# Reading an antibody interface on a Lactococcus winged helix-turn-helix protein

The site on this winged helix-turn-helix domain-containing protein from Lactococcus poses a problem of mixed chemistry. Its helices set acidic and basic side chains beside hydrophobic ones, and an adjoining loop exposes backbone and a tyrosine. A binder must cover the greasy patches without leaving buried charges unpaired.

Target: MIQRLKYSMIWIRNEVLMMGKISQSDRILQFIKEKGSITRLQAANEVGAFELSARIVELEREGYTFIKEPIKVKNRYGDTVRVMQYSLFGE

Starting antibody Fv: VH: QVQLQQPGAELVKPGASVKLSCKASGYDFTSYYMNWVKQRPGQGLEWIGNIRVVIELPNYNERFKSKATLTVDTSSSTAYMQLSSLTSDDSAVYYCARSEDGDMLMDYWGQGTLVTVSA VL: EIVMTQAAPSVPVTPGESVSISCRSSKSLLFLDGDDQLYWFLQRPGQSPQLLIYRASNRFSGVPDRFSGSGSGTAFTLRISRVEAEDVGVYYCLQKLELPYTFGAGTKLELK

The predicted pose of the binder on its target:
């Protein structure tokens, strides 16, 4: 029990130290590498990025090429909405 | 003072691998990309790839994807490039060069490592 | 992949003359923000490349004002006024619009 708490506190401290260095664009790239693609709903809910299209333009300026594909998803009210899905070209 | 320190030379045998180092100092290593560039003797520059240091995410030129592996060690502020299955075509100078995310300036370059592949 | 073309492999010059070095891309380098993603480097004999011009027309810190960049889209020019002996070397253009980044083949500036 004491050993498990010590490791948990070390992990929390390391996570806090890294939070200021990892940008929303970094987290978007990590998400795409892990999950294959991202939408603005996933960016807001899972990454905390509320301006996905702006972050994508910033990444495009760094040379990334995205495949941009409209898809249909259900919102929290059950309505079908169209959102842009982004994935990396050459993946 | 920003510095990128590379060993001057590496002599290696065909078929072997070599791991080239680029030690960074004078700036926040994790806030930048590290780029790697090849130059054969008397020839031009080729971009091999880069690595987004903070998340350790490499990008490769397809021509080098089976040859080069890019890594970093953030605790020592050192970028690495491993070259595998060496042939005489791999004999070249290999530069590291940082670039800012955002502006993407390749503003500081290492002095290069001369790799010589000799039987 | 974007192909970068520097048509002249070398340019001889007399000190004090002005010269222009051309670079063309196979695709427009103009990005959505209005900037061309085109960069110029100088490699002096026995040295690492050094940045001269970023985003087509901006001089990097410490670069003399005799160096200037111009052009947009697919055609770019580096101009060197009043060439000095220290300007001898190979000049490379680089595109950073999209991965993989690609260099031109270089233009060697030689004193007559």
């Amino acid at each position: 029990m004491i050993q498990r708490l010590k490791y948990s506190m070390i992990w929390i401290r390391n996570e806090v130290l890294m939070m200021g260095k990892i940008s929303q664009s970094d987290r978007i790239l990590q998400f795409i590498k892990e999950k294959g693609s991202i939408t603005r709903l996933q960016a807001a809910n899972e990454v905390g990025a509320f301006e996905l299209s702006a972050r994508i333009v910033e990444l495009e300026r760094e040379g990334y090429t995205f495949i941009k594909e409209p898809i249909k998803v259900k919102n929290r009210y059950g309505d079908t909405v169209r959102v842009m899905q982004y994935s990396l070209f050459g993946e | 003072q920003v510095q990128l320190q590379q060993p001057g030379a590496e002599l290696v045998k065909p078929g072997a691998s070599v791991k080239l180092s680029c030690k960074a100092s004078g700036y926040d290593f994790t806030s930048y990309y590290m780029n790697w560039v090849k130059q054969r003797p008397g020839q031009g520059l080729e971009w091999i790839g880069n690595i987004r240091v903070v998340i350790e995410l490499p990008n490769y030129n397809e021509r080098f994807k089976s040859k080069a592996t890019l890594t970093v060690d953030t605790s020592s502020s050192t970028a690495y490039m491993q070259l595998s299955s060496l042939t005489s075509d791999d004999s070249a100078v290999y530069y590291c060069a940082r670039s800012e995310d955002g502006d993407m300036l390749m503003d500081y370059w290492g002095q290069g490592t001369l790799v010589t592949v000799s039987a | 992949e974007i192909v970068m073309t520097q048509a002249a492999p070398s340019v001889p010059v007399t000190p004090g003359e002005s010269v222009s070095i051309s670079c063309r891309s196979s695709k427009s380098l103009l990005f959505l923000d209005g900037d061309d993603q085109l960069y110029w480097f100088l490699q002096r004999p026995g040295q690492s490349p050094q940045l001269l011009i970023y985003r087509a027309s901006n001089r990097f810190s410490g670069v003399p004002d005799r160096f200037s960049g111009s052009g947009s889209g697919t055609a770019f020019t580096l101009r060197i006024s009043r060439v000095e002996a220290e300007d001898v070397g190979v000049y490379y253009c680089l595109q950073k619009l999209e991965l993989p980044y690609t260099f031109g083949a270089g233009t060697k500036l030689e004193l007559k």

H: and L: mark the binder's heavy and light chains, each numbered sequentially; unprefixed residues belong to the target. Each step modifies the incumbent, the best design so far. All structures and outcomes here come from a computational model and remain untested by experiment.

## Step 1: H:D28L/H:R52D/H:M104W

Problem: What follows from reversing a CDR-H2 charge while adding leucine and tryptophan?

Solution: Predicted affinity falls sharply, and no reliable pose emerges. In the starting design, H:R52 forms salt bridges with D26 and E62 and lies against L29. An aspartate would probably repel both acids, though the other substitutions may contribute.

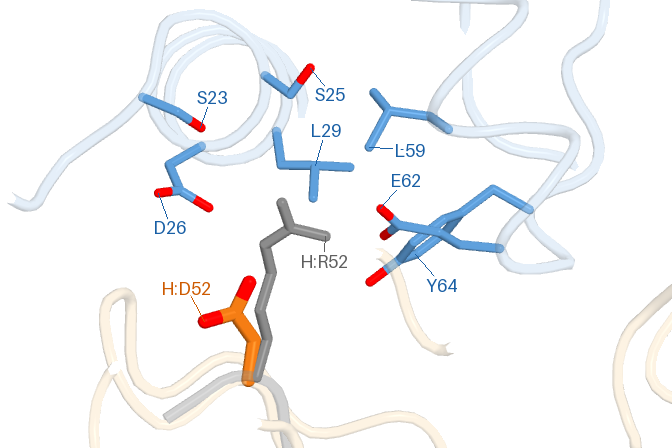
H:R52D overlaid on the incumbent's pose near D26, L29 and E62, with the old side chain gray, the new one orange and target residues blue. Dashes in these pictures mark polar contacts in a single prediction; the discussion ignores those that don't recur across predictions.

## Step 2: H:G102D/L:F31V/L:Y101M

Problem: How does the binder fare when a glycine gains an acid and two aromatic rings go?

Solution: It ranks far lower, with its placement uncertain. The substitutions put at risk L:F31's packing against V57, E60 and R61, H:G102's backbone hydrogen bond to R61, and L:Y101's bond to the E62 backbone. Their effects cannot be separated.

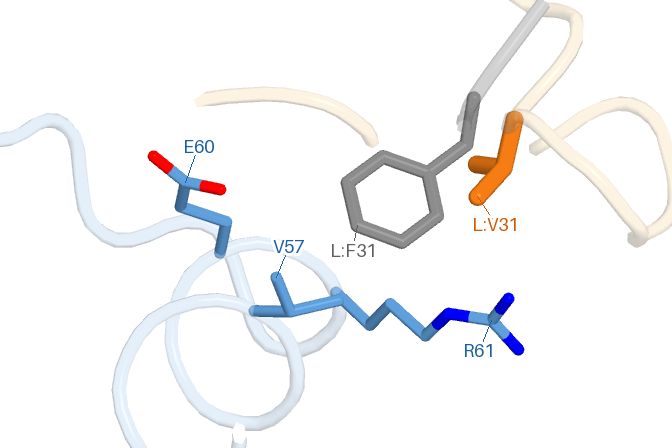
L:F31V beside V57, E60 and R61.

## Step 3: H:Y33N/L:D33V/L:L99I

Problem: What happens when a tyrosine shrinks and two light-chain positions become beta-branched?

Solution: The variant is predicted to bind much worse. H:N33 loses the tyrosine's hydrogen bonds to E62 and Y64, and L:V33 gives up a salt bridge with R61. L:I99 keeps its backbone bond to G63 but no longer rests on Y64, so weaker hold on that ring may be part of the cost.

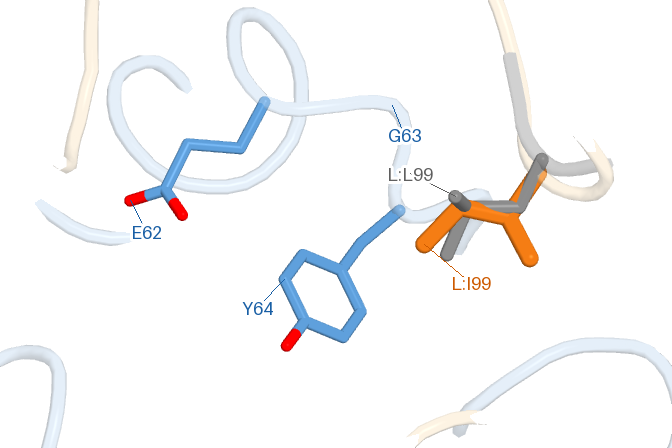
L:L99I with E62, G63 and Y64.

## Step 4: L:K96T/L:E98S/L:Y101K

Problem: Does rearranging the charges of CDR-L3 matter?

Solution: Predicted affinity is about level, and the incumbent stays. L:K96 and L:E98 only graze the target, as do their replacements. L:K101 drops the hydrogen bond to the E62 backbone, and H:R52 loses E62 and L29, while H:I55 gains I22. Those losses appear tolerable or offset.

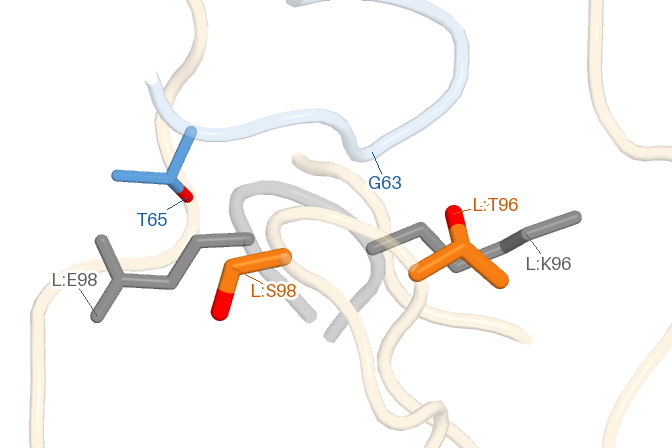
L:K96T and L:E98S near G63 and T65.

## Step 5: H:R52L/L:L32P/L:L97Y

Problem: What if arginine becomes hydrophobic while two leucines become proline and tyrosine?

Solution: This combination comes out far behind in the prediction, without a dependable pose. Leucine cannot pair with D26 or E62. Both light-chain positions touch the target only lightly, although proline could distort CDR-L1.

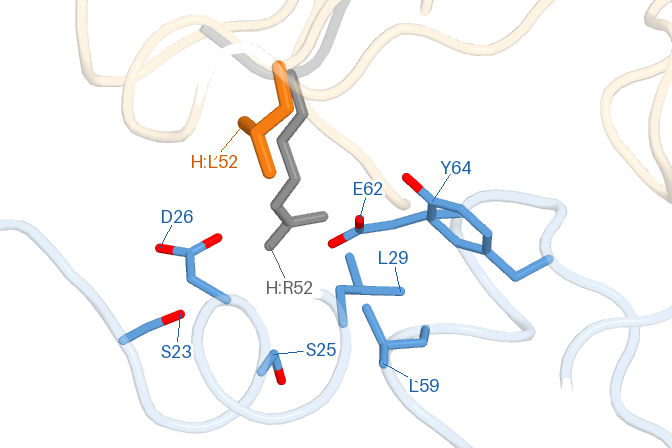
H:R52L superimposed on the incumbent's pose, near D26, L29 and E62.

## Step 6: H:T30L/H:R52Q/L:L32N

Problem: Can glutamine replace arginine, alongside two polarity swaps?

Solution: The set is predicted to weaken binding greatly, and the model settles on no trustworthy pose. Glutamine can donate hydrogen bonds but lacks the charge that suits D26 and E62. H:T30L also removes the hydroxyl available to hydrogen-bond with K21.

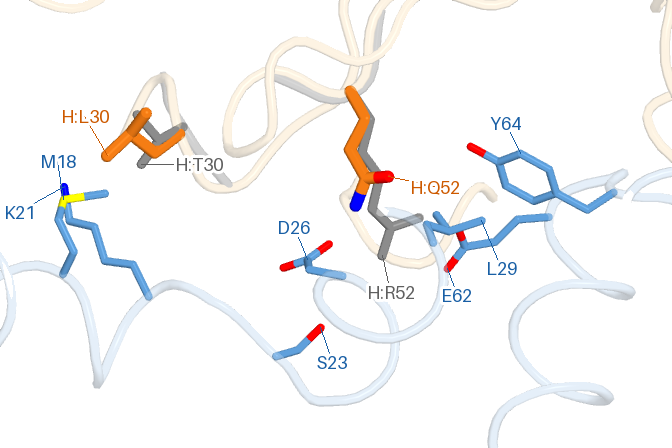
H:R52Q and H:T30L placed on the incumbent's pose, with K21, D26 and E62.

## Step 7: H:L57F/L:D33N/L:K96M

Problem: What comes of adding a ring to CDR-H2 and neutralizing two light-chain charges?

Solution: Predicted affinity rises, and this becomes the incumbent. H:F57 keeps leucine's contacts with L29 and K33 and also reaches Y64, while H:I55 picks up I22. L:N33 and L:M96 merely brush R61, whose salt bridge passes from L:D33 to H:D103. Broader packing plausibly helps, even though H:R52 lets go of E62 and L29.

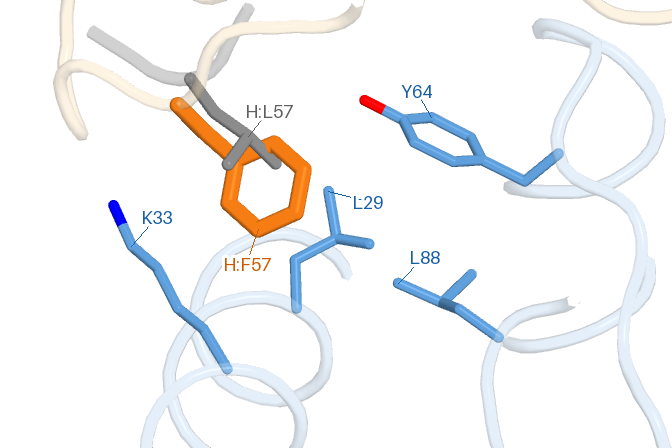
H:L57F among L29, K33, Y64 and L88.

## Step 8: H:D28N/L:D35W/L:L99I

Problem: How does replacing two aspartates combine with isoleucine in CDR-L3?

Solution: The design ranks far lower and has no convincing pose. Asparagine cannot keep the salt bridge H:D28 now makes with K21, and tryptophan adds bulk near R61. L:L99I features in a second large decline, making it suspect without isolating it.

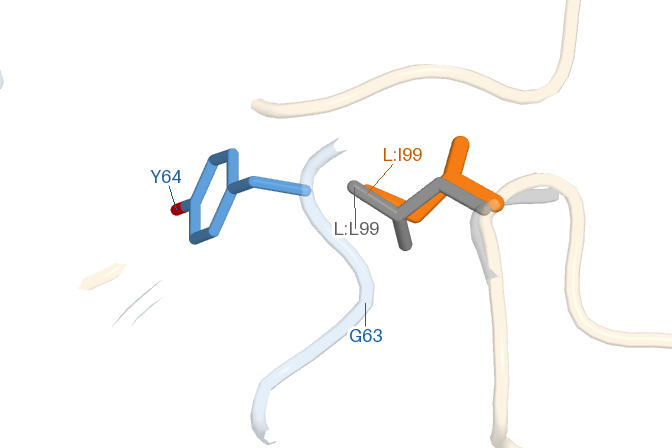
L:L99I mapped onto the incumbent's pose beside G63 and Y64.

## Step 9: H:I55L/H:D101E

Problem: Do two conservative substitutions make a difference?

Solution: They are predicted to weaken binding. H:I55 lies across I22, D26, L29 and Q30, whereas leucine retains only D26 and Q30, suggesting that branching matters here. H:F57 also loses Y64. The acid at H:101 simply exchanges one like-charged neighbour, E62, for another, D26.

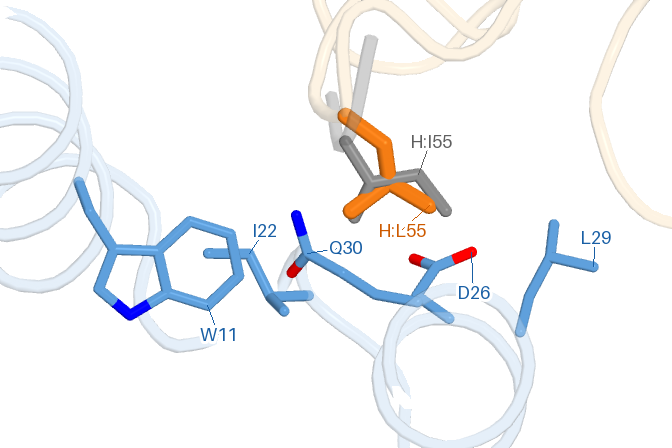
H:I55L with I22, D26, L29 and Q30.

## Step 10: H:N59H/L:N33D

Problem: What does histidine in CDR-H2 do when paired with a restored light-chain aspartate?

Solution: The pair is predicted to bind much worse. H:H59 lies against G63 and Y64 but lacks asparagine's hydrogen bond to Y64, and L:D33 does not recover R61. The pose moves: H:R52 regains E62, but H:D28 leaves K21, and H:I55 trades I22 and D26 for K33. The larger histidine may drive this shift.

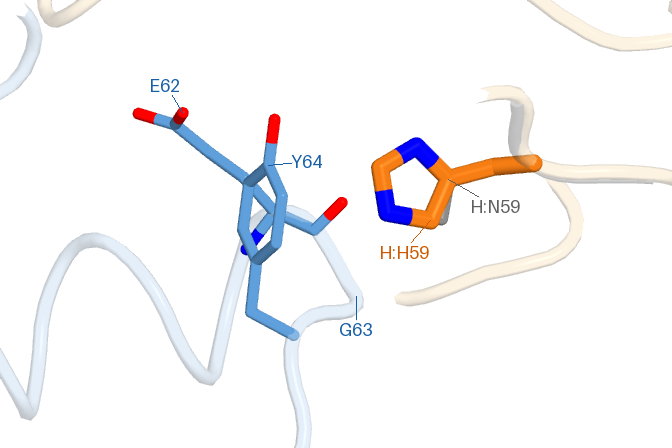
H:N59H near E62, G63 and Y64, with the old binder overlaid on the new pose.

## Step 11: H:M104W/L:N33Q

Problem: Is there room for larger side chains in CDR-H3 and CDR-L1?

Solution: Predicted affinity falls. Methionine nestles against E62, while tryptophan only skims R61, and L:Q33 finds no lasting partner. H:G102 loses its backbone hydrogen bond, by now made to E62, and L:F31 and L:L32 leave V57. The rigid indole may be displacing neighbouring loops.

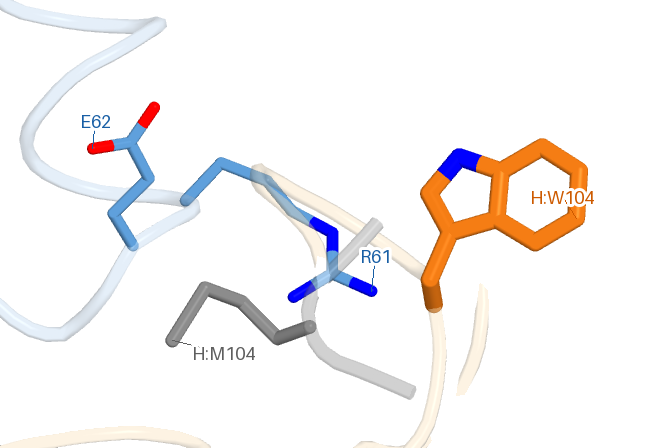
H:M104W beside R61 and E62.

## Step 12: H:D101T/L:L99M

Problem: What is the effect of a neutral threonine in CDR-H3 and a flexible methionine in CDR-L3?

Solution: This pair comes out ahead in the prediction and becomes the incumbent. Threonine removes a negative charge near E62, and H:R52 recovers its E62 salt bridge and L29 packing. L:M99 preserves leucine's contacts with G63 and Y64, and H:Y33 packs against Y64 as H:F57 withdraws from it. Relief of repulsion is a likely explanation, though neither substitution is tested alone.

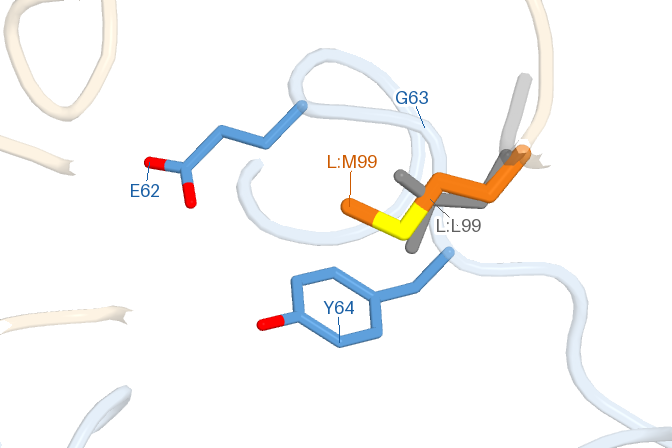
L:L99M with E62, G63 and Y64.

## Step 13: L:F31H/L:S57T/L:L97Y

Problem: How does the light chain respond to two polar rings and an extra methyl group?

Solution: Predicted binding is essentially unchanged, so the incumbent remains. L:H31 keeps R61 but gives up V57 and E60. L:N33 now packs against R61, which loses both its bridge to H:D103 and its repulsive neighbour L:R55, so the changes may cancel. L:97 stays peripheral and L:57 stays off the target.

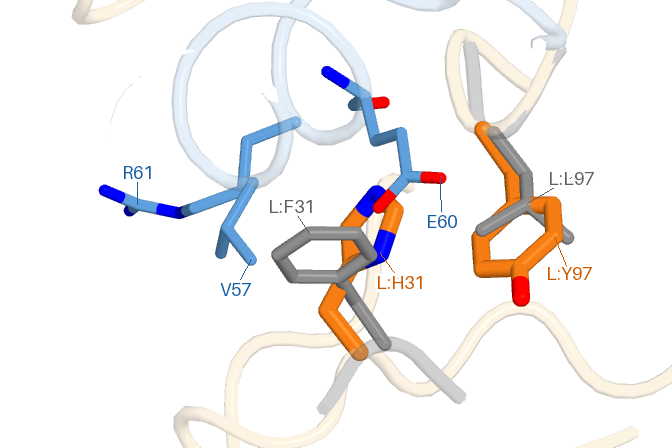
L:F31H and L:L97Y near V57, E60 and R61.

## Step 14: L:F31H/L:L97Y/L:E98Q

Problem: What if the same rings accompany a glutamate-to-glutamine change?

Solution: The design ranks about level with the incumbent and is not carried forward. Contacts around R61 rearrange as in step 13. L:Q98 adds a hydrogen bond to T65 without evident benefit, perhaps because an exposed bond competes with water.

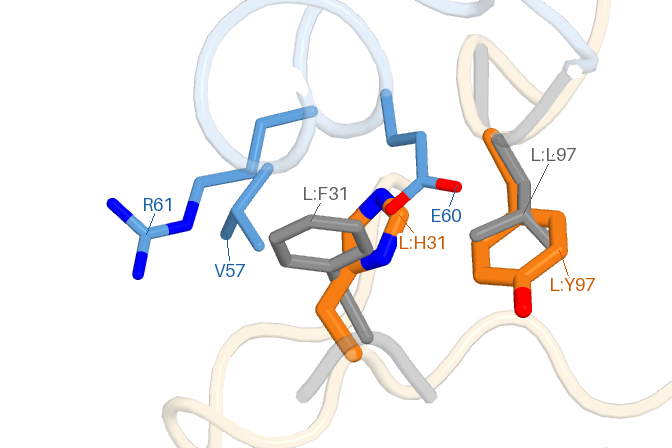
L:F31H and L:L97Y alongside V57, E60 and R61.

## Step 15: H:R52N/L:Q37E/L:M99Y

Problem: How does a short amide in place of arginine fare with a new acid and a tyrosine?

Solution: The variant is predicted to bind worse. H:N52 offers a hydrogen bond to D26 in place of arginine's salt bridges and packing. L:E37 pairs with R61 as H:D103 lets go. L:Y99 adds a bond to the E62 backbone, while H:Y33's packing moves from Y64 to E62. The gains apparently fail to cover the losses.

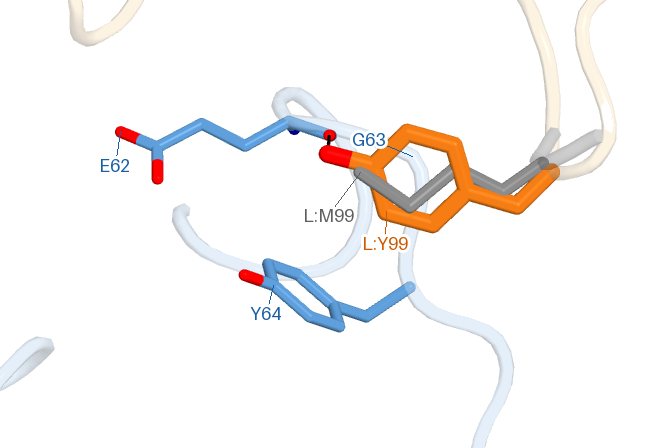
L:M99Y beside E62, G63 and Y64.

## What this target wants

The best design overall comes from step 12 and carries H:L57F/H:D101T/L:D33N/L:K96M/L:L99M. It is predicted to bind far better than the start, with a confidently modelled interface.

Final design: VH: QVQLQQPGAELVKPGASVKLSCKASGYDFTSYYMNWVKQRPGQGLEWIGNIRVVIEFPNYNERFKSKATLTVDTSSSTAYMQLSSLTSDDSAVYYCARSETGDMLMDYWGQGTLVTVSA VL: EIVMTQAAPSVPVTPGESVSISCRSSKSLLFLNGDDQLYWFLQRPGQSPQLLIYRASNRFSGVPDRFSGSGSGTAFTLRISRVEAEDVGVYYCLQMLEMPYTFGAGTKLELK

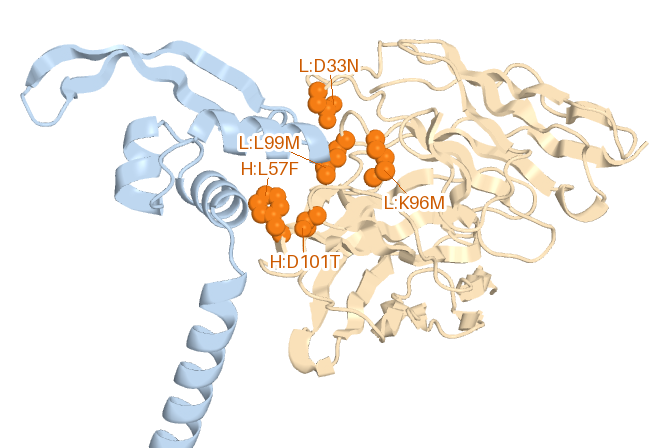
The final complex, with the target pale blue, the binder pale orange and side chains that differ from the start as orange spheres.

The predictions favor arginine at H:52, facing D26 and E62, and a neutral residue at nearby H:101. The basic residues want polar partners: H:D28 and H:T30 for K21, and H:D103 for R61.

They also favor H:I55 and H:F57 over the patch around L29, with H:Y33 and H:N59 hydrogen-bonding to Y64. Flexible methionines suit H:104, against E62, and L:99, against G63 and Y64, where the backbone also bonds to G63. L:F31 covers V57, E60 and R61, although histidine appears tolerated, as do changes at the CDR-L3 fringe.

The substitutions to avoid, judging from these predictions, are any replacement of H:R52, tryptophan at H:104, isoleucine at L:99, leucine at H:55 and histidine at H:59. Each appears only in combination with others, so these cautions remain inferences.